The target was phage tail protein E: MSVNPAQQIKQDLGVQTIVTLKYPVRLATGETLQKVTVRRPKVGDLRAVMHIENEAEQGLMLVSRVTGLVPEDLDELDLKDLEALQATFRTEEEAV

The starting minibinder was: SRRELVRLMREEGVDPDEVLEQIRELKEEARRDPNNPRFYSDIIDHLAPYVSVYLLWQILQFLRRLRRDEGYSQEEALDILEEVVREAQ

Here is the predicted structure of the unmutated complex.
Amino acid sequence: MSVNPAQQIKQDLGVQTIVTLKYPVRLATGETLQKVTVRRPKVGDLRAVMHIENEAEQGLMLVSRVTGLVPEDLDELDLKDLEALQATFRTEEEAV
Amino acid sequence: SRRELVRLMREEGVDPDEVLEQIRELKEEARRDPNNPRFYSDIIDHLAPYVSVYLLWQILQFLRRLRRDEGYSQEEALDILEEVVREAQ
């Protein structure tokens, strides 16, 4: 499948991935979170977290930065959903 | 893992000449200061123009594991990264 140049440029500039949570979370605001928008990480995001020595905490902070979810709300996520969020910025896999 | 890193470099079409030159400069820095507190920040500065953010993240995690799990020095970890880049050619 090919994407014409105009579509490619638009996708690159506004690339966001929407992850639908299998186990919705009640946010501190009282709202129910069902879908999480994940932006692509930037170099500055990596720089901000690389000084964190605990690897698990480092990864959670990166997720916090690219989703806008505070750590308190991330702590309420099902582990499968957290894995899905982390996978969005690790994947080179193509839909087949 | 090393095999996965090689695959990513090939898929992204990484320019090995540019990346190897940057690694050489980082190794010179590591020789001058073997306990450089800016080690990872310097890697980011040198490699960010030549690799995707995702690949950069994978390189950083790879180097961290070499240092933490296998006890390699900063220079030794960079030597291994050099081998990975050459393998990806």
């Amino acid at each position: 499948m090919s994407v014409n140049p105009a579509q490619q440029i638009k996708q690159d500039l506004g690339v966001q991935t929407i992850v639908t949570l299998k186990y919705p979370v009640r946010l501190a605001t009282g709202e129910t979170l069902q879908k999480v928008t994940v932006r692509r990480p930037k170099v500055g995001d990596l720089r901000a977290v690389m000084h964190i020595e605990n690897e698990a905490e480092q990864g959670l902070m990166l997720v916090s930065r690219v989703t806008g979810l505070v750590p308190e709300d991330l702590d309420e996520l099902d582990l499968k959903d957290l894995e899905a969020l982390q996978a969005t910025f690790r994947t080179e896999e193509e839909a087949v | 893992s090393r095999r996965e890193l090689v695959r990513l470099m090939r898929e992204e079409g990484v320019d090995p000449d540019e990346v190897l030159e940057q690694i050489r400069e980082l190794k010179e820095e590591a020789r001058r200061d073997p306990n450089n507190p800016r080690f990872y920040s310097d890697i980011i500065d040198h490699l960010a123009p030549y690799v995707s953010v995702y690949l950069l993240w994978q390189i950083l995690q790879f180097l961290r594991r070499l240092r933490r799990d296998e006890g390699y020095s900063q220079e030794e970890a960079l030597d291994i990264l050099e081998e990975v880049v050459r393998e990806a050619q």

All structures and binding outcomes described here were predicted by computation, and none was measured.

## Design 1: R64Q

Substituting R to Q at position 64, in binder helix 4, was computed to be highly favorable. The starting binder could not be placed reliably on the target, whereas Q64 rested against target M50 and hydrogen-bonded to its backbone and to target Q58. Glutamine's neutral amide can both donate and accept hydrogen bonds, which probably suited these partners. This design became the current lead.

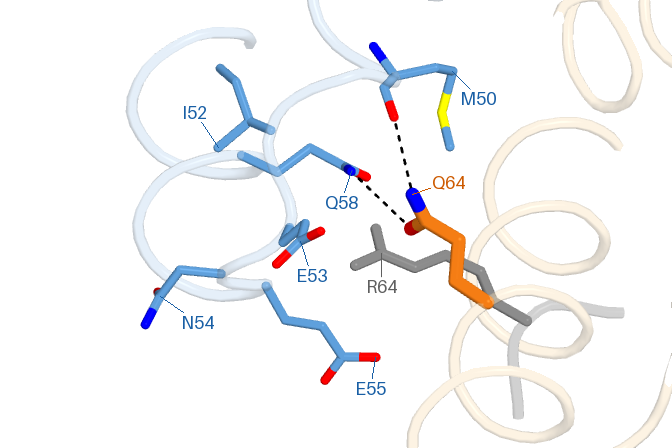
R to Q at position 64 near target M50, E55 and Q58, with the old side chain gray, the new one orange and target residues blue. Throughout, dashed lines are the polar contacts of just the one model drawn; the text counts only contacts that most of the models share.

## Design 2: Q89N

With Q to N at position 89, the binder's last residue, predicted affinity fell. Neither side chain kept hold of the target from this loop, so the contacts offered no explanation. Q89 stayed.

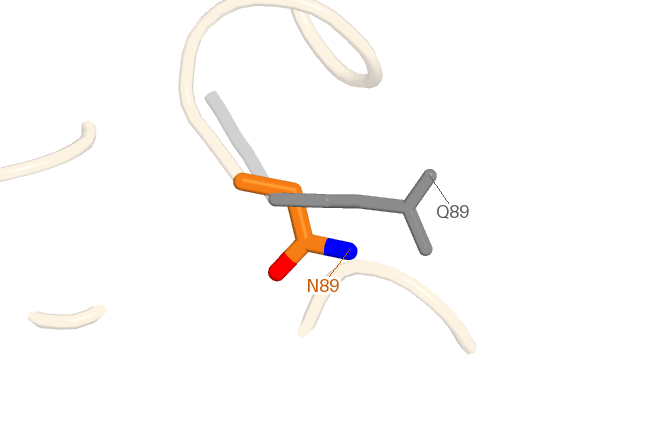
Q to N at position 89, with no target residue near enough to draw.

## Design 3: H46R

H to R at position 46, in binder helix 3, was predicted to be beneficial. Neither residue made lasting contact with the target, leaving the gain unexplained. R46 was carried forward in the current lead.

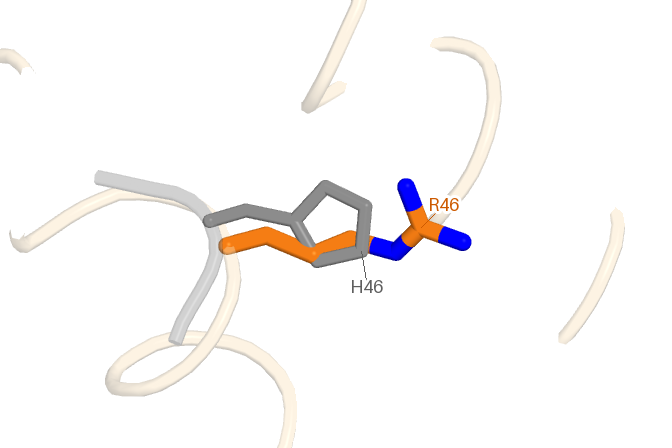
H to R at position 46, with no target residue within drawing range.

## Design 4: E11F

E to F at position 11, in binder helix 1, was predicted to be neutral. It removed a negative charge near target E92, and binder R7 no longer sat near target R90. Like charges repel, but these pairs apparently cost little. The current lead kept E11.

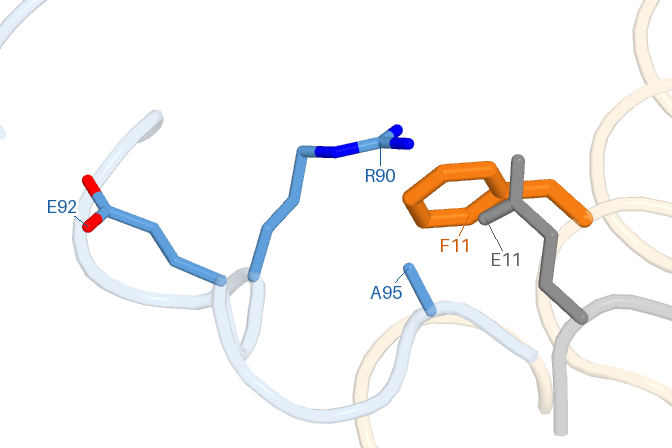
E to F at position 11, with target R90, E92 and A95.

## Design 5: Y54V

Predicted affinity fell sharply with Y to V at position 54, in binder helix 4. The tyrosine had lain against target F89 and R90, while valine reached only F89. Binder W57 also lost its hydrogen bond to target Q58 and its contact with G59. Valine was probably too small for this surface, and new packing elsewhere did not compensate. Y54 was retained.

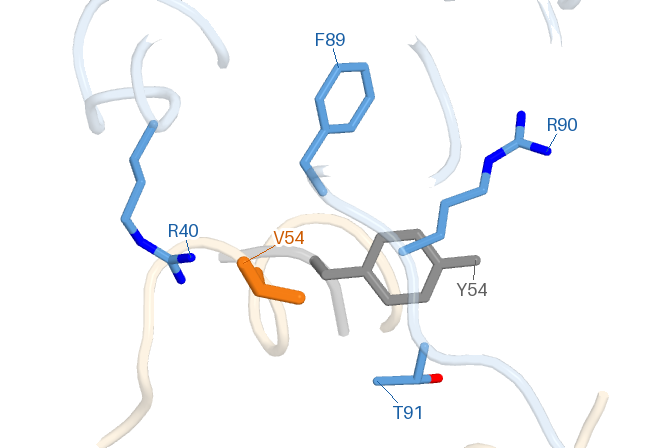
Y to V at position 54, beside target F89 and R90.

## Design 6: L60Y

L to Y at position 60, in binder helix 4, was computed to be strongly unfavorable. Leucine had made a hydrophobic contact with target M50, and with tyrosine the model found no convincing binding arrangement. The larger, rigid ring may not have fitted there. L60 stayed.

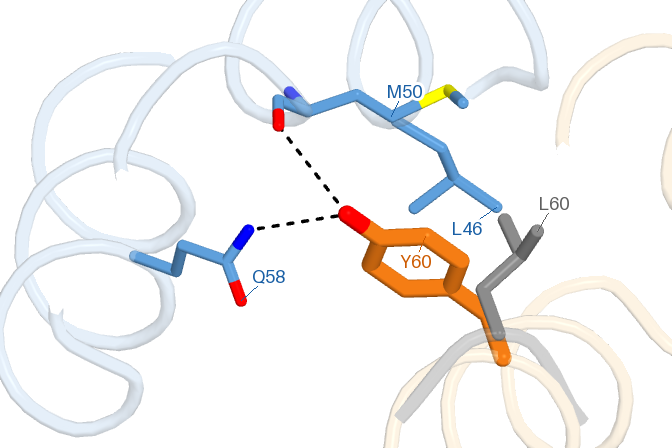
L to Y at position 60, with target L46, M50 and Q58.

## Design 7: L56Y

L to Y at position 56, one helical turn earlier, made the design far less likely to bind, by the model. Binder L56 had nestled against target L46, but the variant could not be positioned reliably. This site too seemed to suit a compact aliphatic group better than a bulky ring, and the substitution was dropped.

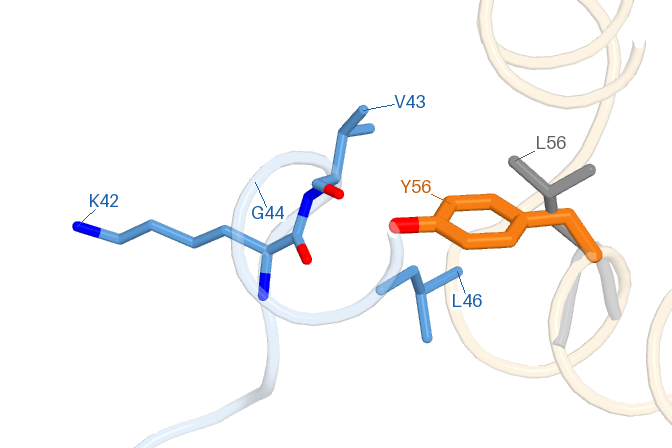
L to Y at position 56, overlaid on the earlier design's pose near target K42, V43 and L46.

## Design 8: R46A

R to A at position 46 left predicted affinity about level. Like arginine, alanine had no persistent target partner. Its tolerance suggested that the earlier gain owed more to removing histidine than to adding a positive charge. The current lead kept R46.

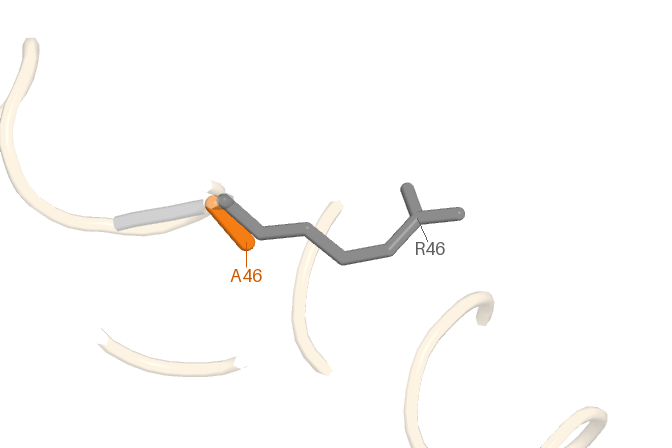
R to A at position 46, with no target residue close enough to show.

## Design 9: Q64N

Q to N at position 64 was predicted to be severely deleterious. Asparagine only grazed target E53, giving up the packing against target M50 and the hydrogen bonds to its backbone and to Q58. Since asparagine carries the same amide on a chain one methylene shorter, reach was the likely problem. Q64 remained.

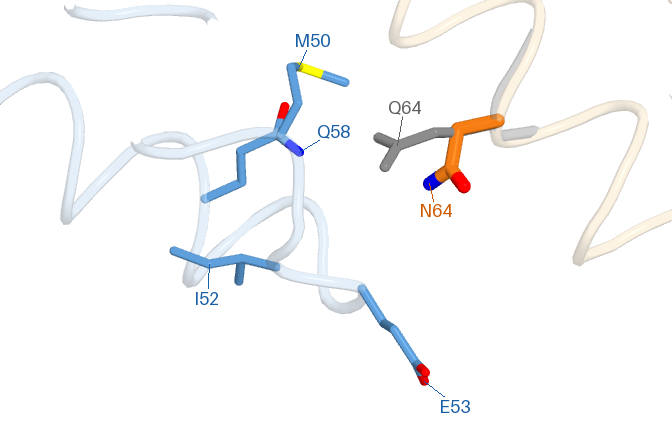
Q to N at position 64, among target M50, I52, E53 and Q58.

## Design 10: S41Q, V53T and W57L

Combining S to Q at position 41, V to T at position 53 and W to L at position 57 was computed to be very unfavorable, and no dependable complex emerged. In the current lead, binder S41 hydrogen-bonded to target R47, and binder V53 sat against target P41, K42 and L46. Binder W57 covered target L46, G59, L62 and F89 while hydrogen-bonding to Q58.

Leucine lacks tryptophan's broad face and ring NH, and threonine brings a hydroxyl into a largely nonpolar contact. Either could have hurt, but no single substitution could be blamed, and none was kept.

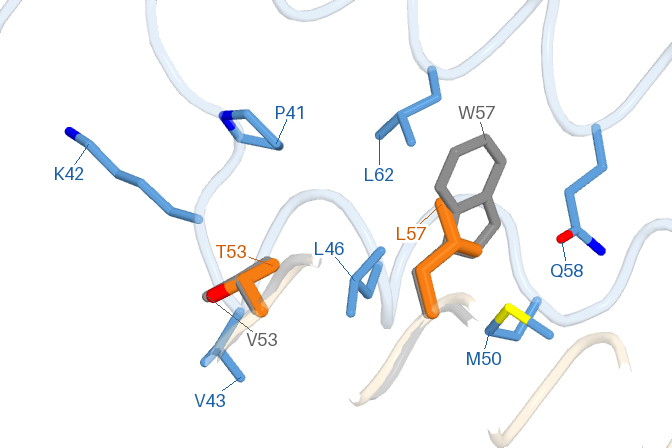
W to L at position 57 and V to T at position 53, overlaid on the earlier design's pose near target P41, L46, Q58 and L62.

## Design 11: S41M

S to M at position 41, in binder helix 3, lowered predicted affinity. Methionine lay against target R47 in place of serine's hydrogen bond. Binder W57 also lost its bond to target Q58 and its contact with F89, and binder Q64 its bond to the target M50 backbone. These losses may have outweighed the packing gained elsewhere. The current lead was unchanged.

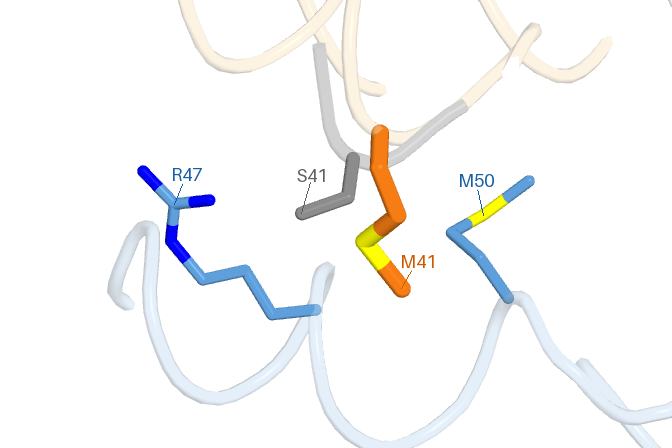
S to M at position 41, beside target R47 and M50.

## Design 12: M9I, S41M and A48E

Together, M to I at position 9, S to M at position 41 and A to E at position 48 made the design more likely to bind, by the model. Binder position 9 had no stable target contact before or after, and position 48 merely brushed target V43 either way. M41 again traded a hydrogen bond for packing against target R47, but this time binder W57 and Q64 kept their contacts.

Because M41 alone had been unfavorable, the gain presumably depended on one or both companions, though their contacts did not show how. All three entered the current lead.

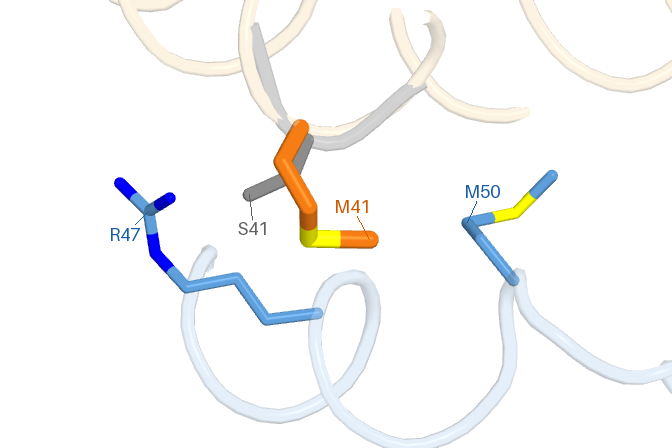
S to M at position 41 in the combined design, with target R47 and M50.

## Design 13: Y54Q

Y to Q at position 54 was predicted to be deleterious. Glutamine formed a hydrogen bond to target R40 but gave up the ring's contacts with F89 and R90. As with valine, binder W57 lost its bond to target Q58. A new polar contact seemed a poor exchange for aromatic packing, and Y54 stayed.

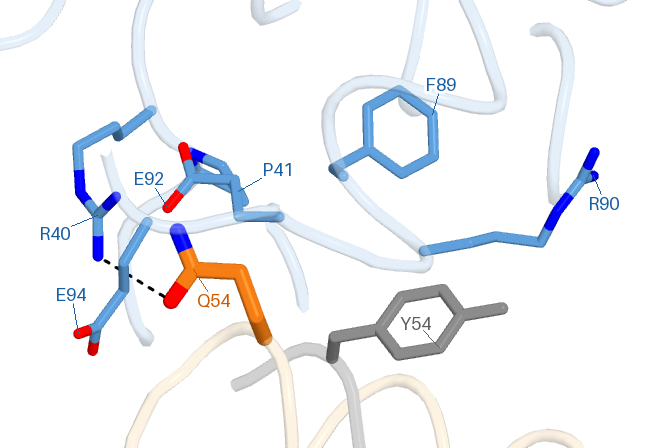
Y to Q at position 54, near target R40, F89 and R90.

## Design 14: I44R, V53I and L56T

Predicted affinity dropped steeply with I to R at position 44, V to I at position 53 and L to T at position 56. All three original binder residues had touched target L46, with I44 also meeting target R47, and the variant had no trustworthy placement. Arginine may have repelled R47, isoleucine may have crowded its site, or threonine may have been too polar. These effects could not be separated, and the set was discarded.

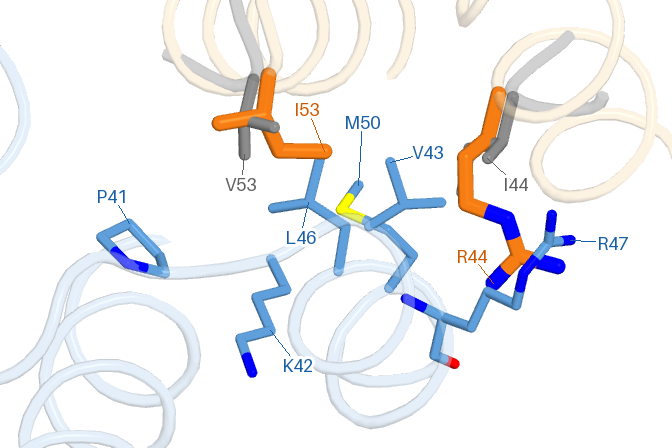
V to I at position 53 and I to R at position 44, overlaid on the earlier design's pose near target P41, K42, L46 and R47.

## Design 15: Y54F

Y to F at position 54 was computed to be neutral. Phenylalanine preserved the packing against target F89 and R90. Alongside the valine and glutamine results, this suggested that the ring mattered and the hydroxyl was dispensable. The current lead retained tyrosine.

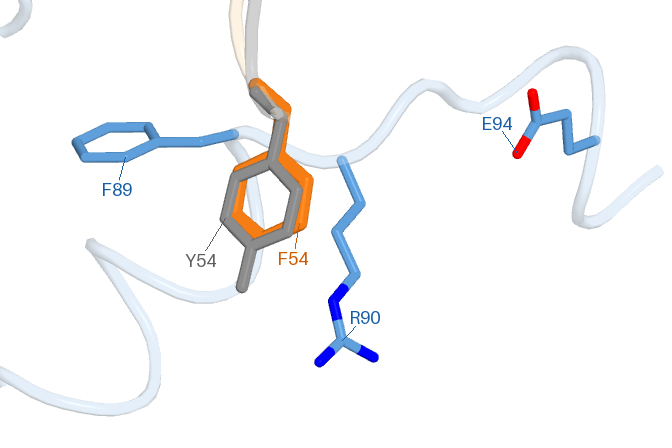
Y to F at position 54, with target F89, R90 and E94.

## Design 16: Q64F

Q to F at position 64 made the design less likely to bind, by the model. The ring spread across target E53, N54, E55 and Q58, but could not reproduce glutamine's hydrogen bonds. Binder W57 also lost its bond to target Q58 and its contact with F89. Nonpolar bulk apparently suited this polar patch less well, and Q64 stayed.

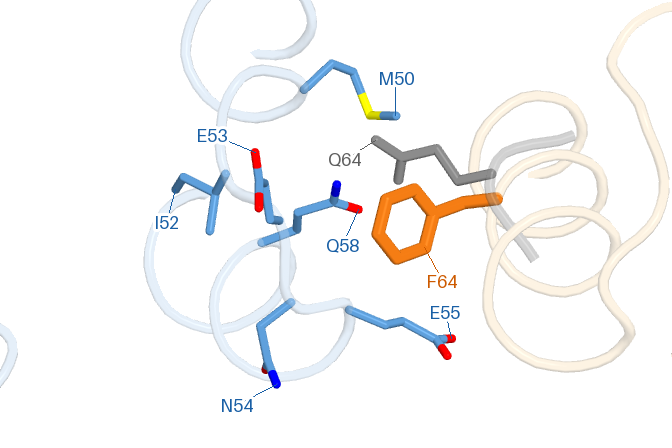
Q to F at position 64, beside target E53, N54, E55 and Q58.

## Design 17: Q64Y

Q to Y at position 64 was predicted to be strongly deleterious. Tyrosine hydrogen-bonded to the backbone of target E53 and leaned on E55, abandoning glutamine's partners, M50 and Q58. Binder W57 suffered the same losses as with phenylalanine, so a ring here may have disturbed the neighboring fit. The contacts did not clearly explain why tyrosine fared worse. It was not kept.

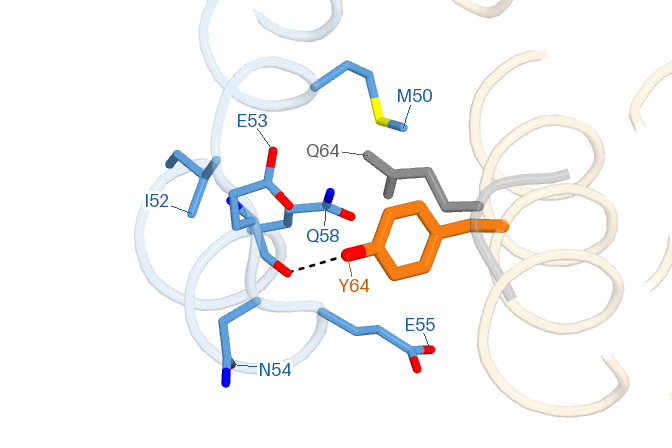
Q to Y at position 64, with target M50, E53, E55 and Q58.

## Design 18: Q64R

Q to R at position 64, restoring the starting residue, was computed to be unfavorable. Arginine hydrogen-bonded to the backbones of target M50 and I52, but lacked the M50 packing and the Q58 bond. Binder R68 also lost its bond to the target E53 backbone. Arginine was perhaps too long for glutamine's niche, and Q64 stayed. Unlike the starting binder, this design could be placed on the target, suggesting that the other retained substitutions collectively helped.

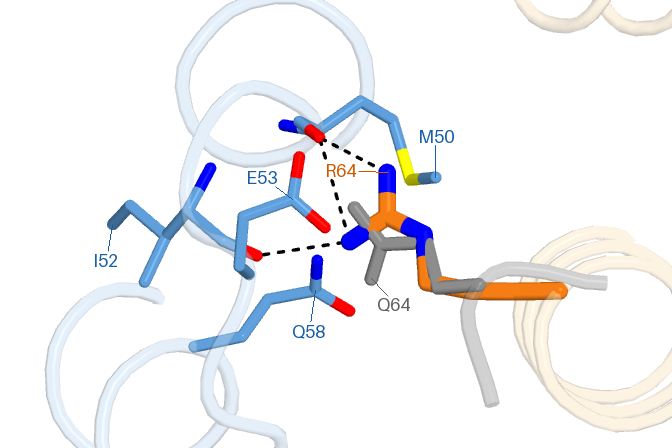
Q to R at position 64, among target M50, I52, E53 and Q58.

## The final design

Design 12 was the best overall, and far more likely to bind than the start, by the model. It carried M to I at position 9, S to M at 41, H to R at 46, A to E at 48 and R to Q at 64.

Its sequence was: SRRELVRLIREEGVDPDEVLEQIRELKEEARRDPNNPRFYMDIIDRLEPYVSVYLLWQILQFLQRLRRDEGYSQEEALDILEEVVREAQ

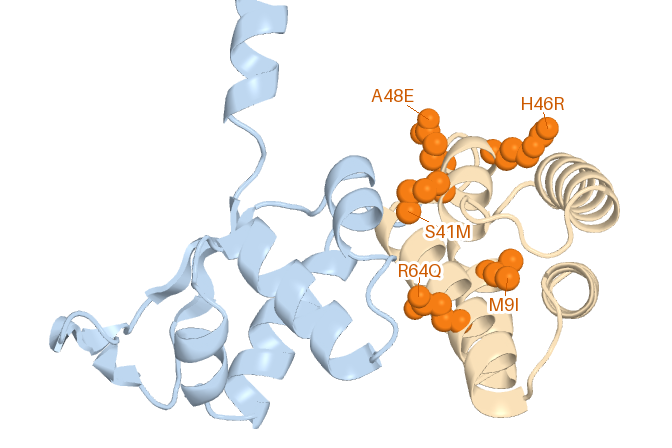
The whole final complex, with the target pale blue, the binder pale orange and side chains differing from the start as orange spheres.

## What this target wanted

The predictions favored a hydrophobic binder face over target L46 and M50, with aliphatic I44, V53, L56 and L60 around a broad W57. Of these, only the leucines were varied alone. Binder position 54 preferred an aromatic ring, Y or F, against target F89 and R90. Position 64 preferred glutamine, the only residue tried that hydrogen-bonded to both the target M50 backbone and Q58.

Polar contacts, never varied directly, completed the modelled interface. Binder Q61 hydrogen-bonded to target Q58, while salt bridges joined binder D45 to target R47 and binder R65 and R68 to target E55.

The predictions argued against tyrosine at binder positions 56 or 60, losing the ring at 54, and shorter, longer or aromatic replacements for Q64. Methionine at 41 belonged in a favorable design only when introduced together with I9 and E48.